User: What surface does this minibinder cover on its target, an acyl carrier protein from an unclassified Mesorhizobium?

Target: MSSIERPVSPSGDVDAGRAGPKPAEIKDWITSYIARLLDLKPSTIGRTQTFDEIGLDSMMTIVMTEELGLWLGREIDPTSAYDHPTIERFSTHISTVQSC

Starting binder: SEEERKRRFKEIFMEALFKLILKLAKENGIEVDEKEIRRLIEEAAENPELFDDLYEFIKNKGLSEESQKILKRHLNILKRIFKRLN

A model of the two together, with the target as the first chain:
Amino acid sequence: MSSIERPVSPSGDVDAGRAGPKPAEIKDWITSYIARLLDLKPSTIGRTQTFDEIGLDSMMTIVMTEELGLWLGREIDPTSAYDHPTIERFSTHISTVQSC
Amino acid sequence: SEEERKRRFKEIFMEALFKLILKLAKENGIEVDEKEIRRLIEEAAENPELFDDLYEFIKNKGLSEESQKILKRHLNILKRIFKRLN
């Protein structure tokens, strides 16, 4: 058994209009994504650091937003990570925005 | 205003794409005309269907298969983004 563990997905709960993932699940997903992308320990990633301070460039931020939307099963405004540029703020914003 | 906000983000995303294309060109030993690339990006930003043409233009300069996959993925994402911003 040699599988690399992936971030936990809210799979099986695809009824996104009823119960979206909680902020903590989104924070964990983003932290794990960035840790894997940049080859960092998750513990070194501050939730109040900006994505730029963590080491993401603009294209990485764009792709992360797209991947998060795919995981959540909904479109995410591509500018959201710039308006809410930390894991804490971005995850809170995403968890409070109603899916359309 | 919201139109100014959208314009600023379009410029951010165009610059990100420009930097990606220059990086891939350098990694593949391809010379590109930077002014021409910026013009093509601007045209695609105004008409997102042109992102497919931009992809073919850069690919045909001799990208490796790895670079082709990278460029295609990013251009598809930006095509969707610019359709939403326009």
């Amino acid at each position: 058994m040699s599988s690399i563990e992936r971030p936990v997905s809210p799979s099986g709960d695809v009824d996104a209009g009823r119960a979206g993932p909680k902020p903590a699940e989104i924070k964990d997903w983003i932290t794990s994504y960035i840790a894997r992308l940049l080859d960092l320990k998750p513990s070194t990633i501050g939730r109040t650091q900006t994505f730029d301070e963590i080491g993401l460039d603009s294209m990485m931020t764009i792709v992360m937003t797209e991947e998060l939307g795919l995981w959540l099963g909904r479109e995410i405004d591509p500018t959201s990570a710039y308006d809410h540029p930390t894991i804490e703020r971005f995850s809170t914003h995403i968890s409070t925005v109603q899916s359309c | 205003s919201e139109e100014e906000r959208k314009r600023r983000f379009k410029e951010i995303f165009m610059e990100a794409l420009f930097k990606l294309i220059l990086k891939l060109a350098k990694e593949n030993g391809i010379e590109v005309d930077e002014k021409e690339i910026r013009r093509l990006i601007e045209e695609a930003a105004e008409n997102p269907e042109l992102f497919d043409d931009l992809y073919e233009f850069i690919k045909n300069k001799g990208l490796s298969e790895e670079s082709q996959k990278i460029l295609k993925r990013h251009l598809n994402i930006l095509k969707r983004i610019f359709k939403r911003l326009n």

Expert: It covers a hydrophobic patch formed by the target's M59, I62, P78 and Y82, bordered by acidic residues. All structures and outcomes here are computed predictions, unchecked by experiment.

On binder helix 1, F9, I12 and F13 gather around target Y82, while A16 and L20 meet M59. Binder helix 4 adds packing through H74, I77 and I81. Around the edge, binder R5, R73, R80 and R84 pair with target D83, E67, E66 and E75, respectively. Each design is compared with its parent, the best design so far.

User: How would the binder mutations R73V/H74F/I77Y change the interaction?

Expert: They are predicted to weaken it. Valine cannot keep R73's salt bridge to target E67, and larger rings replace H74 against target M59 and I77 against E66. Lost charge or crowding could be responsible, but no reliable bound arrangement emerges to show which.

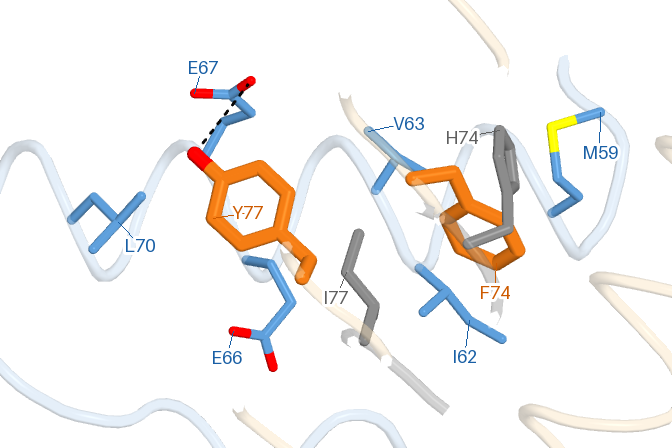
I77Y and H74F near target M59, V63 and E66, with old side chains gray, new ones orange and target residues blue. The close-ups each come from a single predicted structure, whose polar contacts are dashed; some don't hold up in repeat predictions, and the text doesn't count them.

User: What's R5A/F13T/R84M likely to do to binding?

Expert: Likely diminish it, by prediction. The arginines' salt bridges to target D83 and E75 are no longer possible, and threonine offers much less surface than F13 lays against target I62, P78 and Y82. Any of these losses might matter.

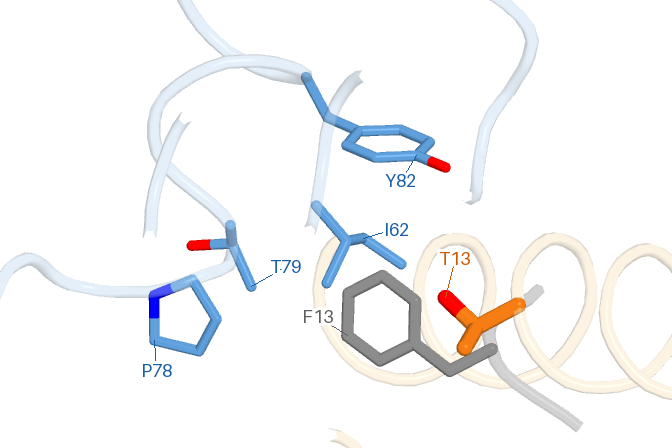
F13T beside target I62, P78 and Y82.

User: What would you expect from R5Q/F13Q/L17V?

Expert: Expect weaker binding. Binder position 5 loses the charge that pairs with target D83, position 13 brings a polar amide to a hydrophobic patch, and L17, which only grazes target M59, gets shorter. Their effects cannot be separated.

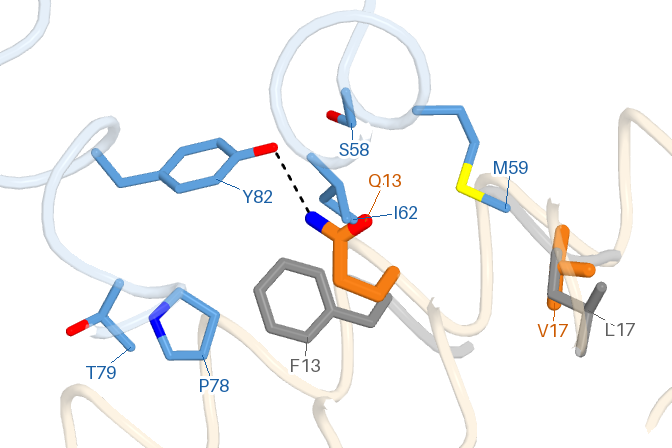
F13Q and L17V near target M59, I62 and Y82.

User: Will the target be bound less tightly after I77A?

Expert: Yes, less tightly in the prediction. The parent's I77 rests against target E66, and with alanine the binder has no dependable placement. A lone methyl group probably supplies too little packing in this parent.

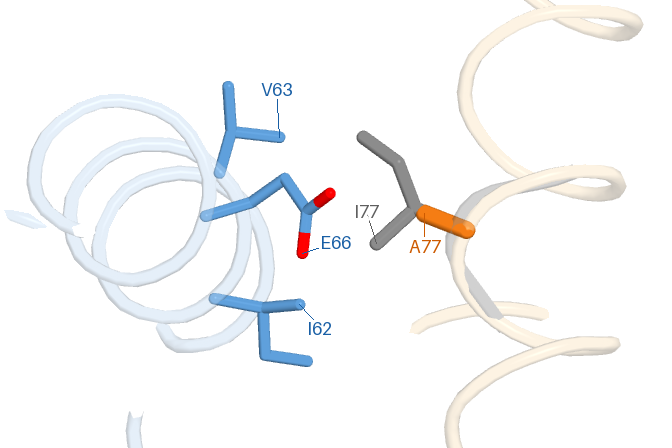
I77A overlaid on the parent's pose, near target I62, V63 and E66.

User: What should F9V/F13H/I81A do to binding strength, if anything?

Expert: The expectation is that it weakens it. Binder F9 lies against target T79 and Y82, and both F13 and I81 touch target P78. Smaller or more polar replacements plausibly thin out this whole cluster.

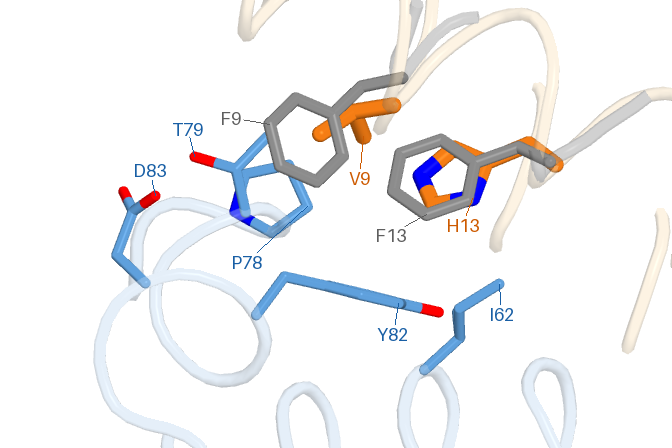
F13H and F9V overlaid on the parent's pose, near target P78, T79 and Y82.

User: What does F13I alone do to affinity?

Expert: It reduces predicted affinity. Isoleucine is still hydrophobic, but its short, branched shape may not reproduce the ring's fit against target I62, P78 and Y82 in these surroundings.

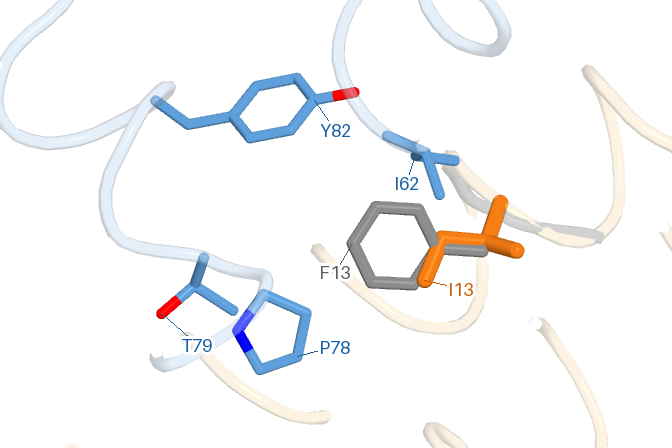
F13I overlaid on the parent's pose, beside target I62, P78 and Y82.

User: How would F9L/R73Q/R84Y change the interaction?

Expert: It would weaken the modelled interaction. Leucine replaces the ring lying against target T79 and Y82, while glutamine and tyrosine give up salt bridges to target E67 and E75. Neutral residues may suit that acidic border less well.

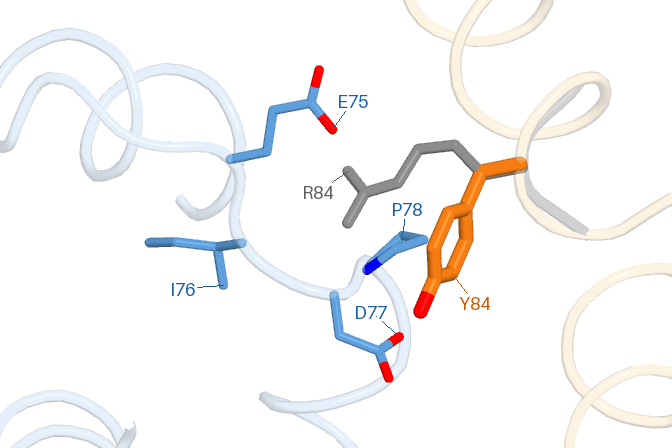
R84Y overlaid on the parent's pose, near target E75 and I76.

User: What's R5Q/A16K/I77V likely to do?

Expert: Diminish binding, as computed. The charge facing target D83 goes, a long charged lysine replaces the alanine against target M59, and valine trims the side chain touching target E66. No single cause is isolated.

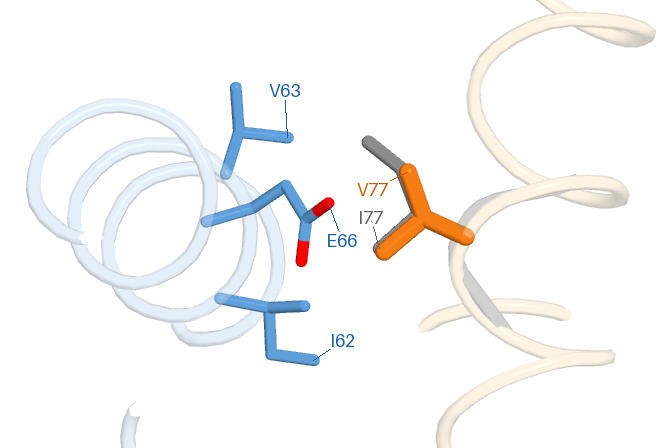
I77V overlaid on the parent's pose, near target I62, V63 and E66.

User: What would you expect if F13W were applied?

Expert: Expect weaker binding, so the starting design remains the parent. Tryptophan keeps an aromatic face for target I62, P78 and Y82, but is bulkier. Together with F13I, this suggests that shape matters here as well as hydrophobicity.

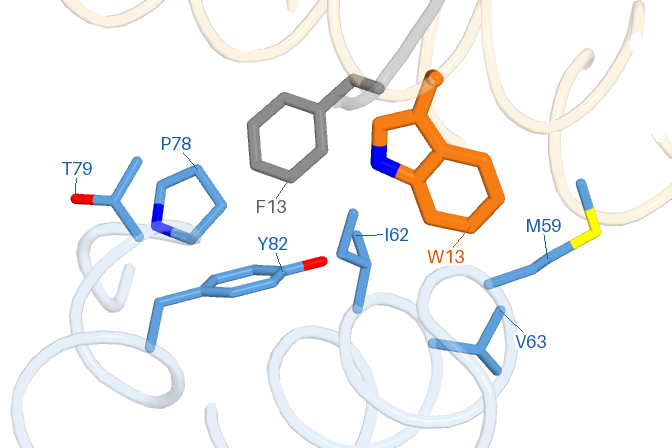
F13W among target M59, I62, P78 and Y82.

User: Will the target be held less tightly after F13K/L20A/R73H?

Expert: Yes, that is the prediction. Lysine brings a charge to the hydrophobic patch by target P78, alanine has less reach toward target M59, and mostly neutral histidine is a poor substitute in the salt bridge to target E67. Each could contribute.

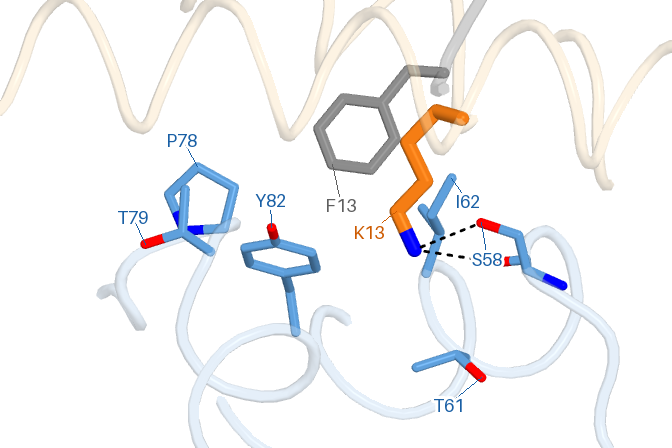
F13K near target I62, P78 and Y82.

User: Tell me what you expect F9K/F13I/I77A to do to binding strength.

Expert: It is predicted to strengthen it, and this design becomes the parent. Where F9 lay against target T79 and Y82, K9 runs along T79 and D77, forming a salt bridge with the latter. I13 keeps target I62 and P78 and trades Y82 for T79, while A77 meets target V63 instead of E66.

Elsewhere, binder A16, L78 and I81 gain packing with target S58, M59 and E66, respectively. Binder R5 loses its links to target T79 and D83, and R73 its bridge to E67.

F13I and I77A are each unfavorable alone, so context matters. Perhaps the smaller side chains let the binder settle differently once lysine pairs with D77, though no design tests F9K by itself.

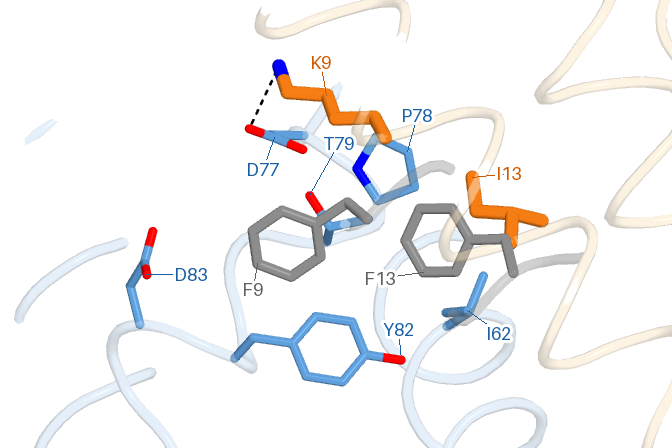
F13I and F9K near target I62, D77, P78 and T79.

User: What does E65K do to affinity?

Expert: It leaves predicted affinity about the same, and is not kept. Neither glutamate nor lysine at this helix 4 position makes lasting contact with the target, which may be why reversing the charge matters little.

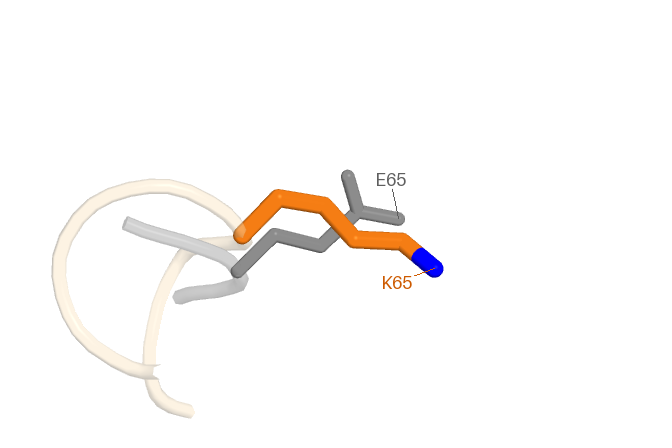
E65K, with no target residue close enough to draw.

User: How would K9R/L78F/R80E change the interaction?

Expert: It would greatly weaken it, according to the prediction. Binder R80 pairs with target E66 and touches L70, so glutamate there probably turns attraction into repulsion. Phenylalanine might also crowd target M59, and arginine changes the geometry offered to target D77. The blame cannot be assigned to one mutation.

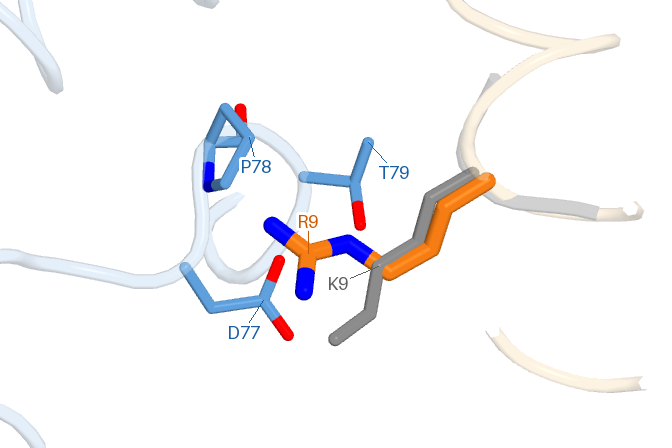
K9R overlaid on the parent's pose, near target D77, P78 and T79.

User: What's K19E likely to do to binding?

Expert: Likely enhance it, as modelled, and the mutation is carried forward. Neither residue at this helix 1 position steadily touches the target, so the contacts do not explain the gain.

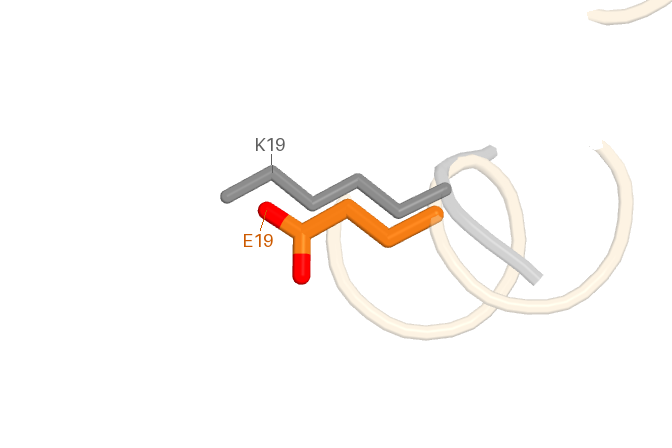
K19E, with no target residue near enough to show.

User: What would you expect from A16Y/I81H/R84N?

Expert: Expect much weaker binding. Binder A16 sits against target M59, where tyrosine may not fit. Histidine puts a polar ring where I81 meets target E66 and P78, and asparagine lacks the charge and reach with which R84 bridges to E66 and lies along E75. All are plausible causes.

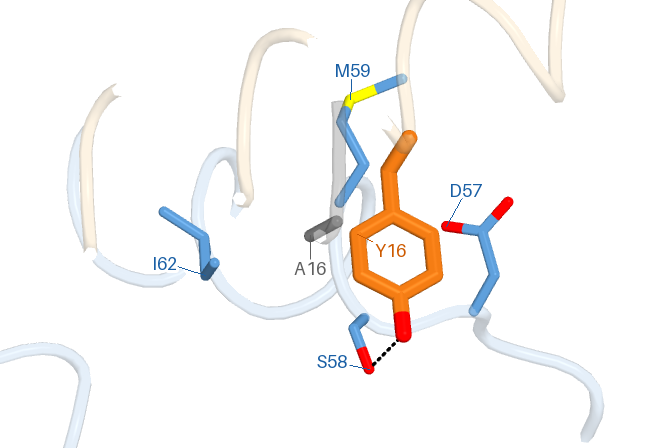
A16Y near target S58, M59 and I62.

User: Will the target be bound less tightly after L20K?

Expert: No, far more tightly in the prediction, making this the new parent. Leucine only touches target M59; lysine keeps that contact and adds a salt bridge to target D57. Its hydrocarbon stem and charged tip seem well matched to this boundary between hydrophobic and acidic surface.

Binder L17 and A77 also gain packing with target M59 and E66, respectively, and target E67 now pairs with binder R73 instead of R80.

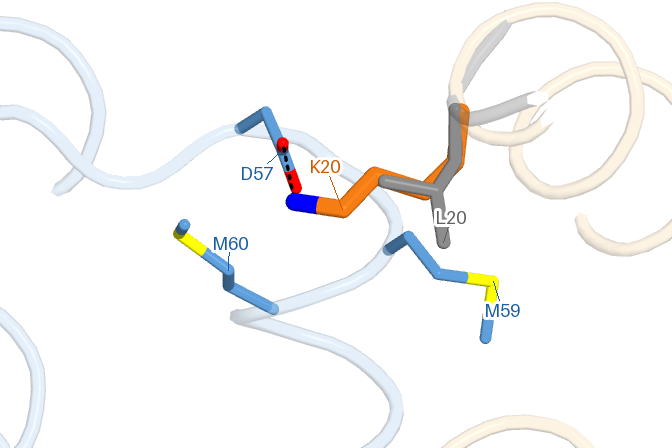
L20K beside target D57, M59 and M60.

User: What should R8M do to binding strength, if anything?

Expert: Probably nothing: computed binding is about the same, and the parent stays. Neither arginine nor methionine at this helix 1 position holds a consistent target contact.

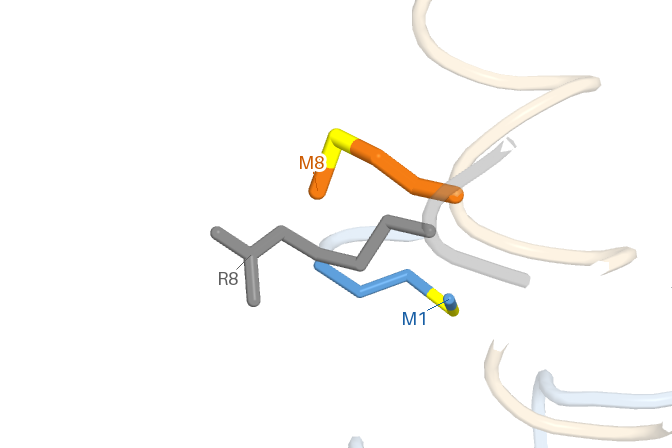
R8M with target M1.

User: Which design is best overall?

Expert: The one carrying F9K/F13I/K19E/L20K/I77A. It has a confidently modelled interface and is predicted to bind far better than the start.

Final binder: SEEERKRRKKEIIMEALFEKILKLAKENGIEVDEKEIRRLIEEAAENPELFDDLYEFIKNKGLSEESQKILKRHLNALKRIFKRLN

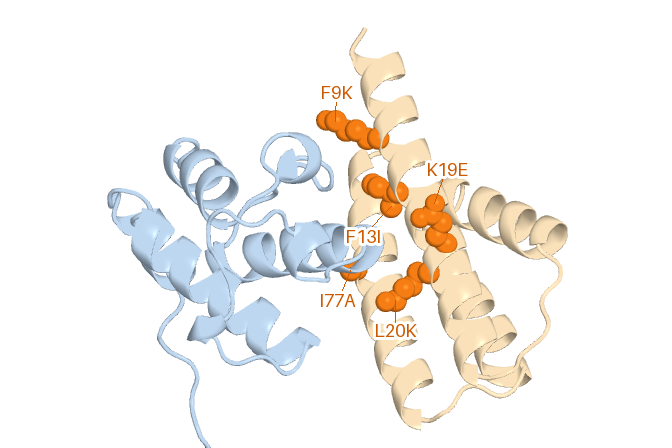
The whole final complex, with the target pale blue, the binder pale orange and side chains that differ from the start as orange spheres.

User: What does this target want from a binder?

Expert: The predictions favor a closely fitted, largely hydrophobic center edged with positive charge. On binder helix 1, I12 and I13 together cover target I62, P78, T79 and Y82, while small A16 and aliphatic L17 meet M59. On helix 4, H74, A77 and L78 cover target M59 and V63, and I81 meets E66 and P78.

Around that center, they favor long basic side chains: binder K9 for target D77, K20 and K23 for D57, R73 for E67, R80 for E66, and R84 for E66 and E75. Binder E19 is also favored, without an evident contact.

They disfavor combinations that remove or reverse those edge charges, add bulk at binder positions 16, 77 or 78, or put polar residues at 13 or 81. Size preferences depend on the neighbors: I13 and A77 are disfavored singly in the starting binder, yet favored together with K9.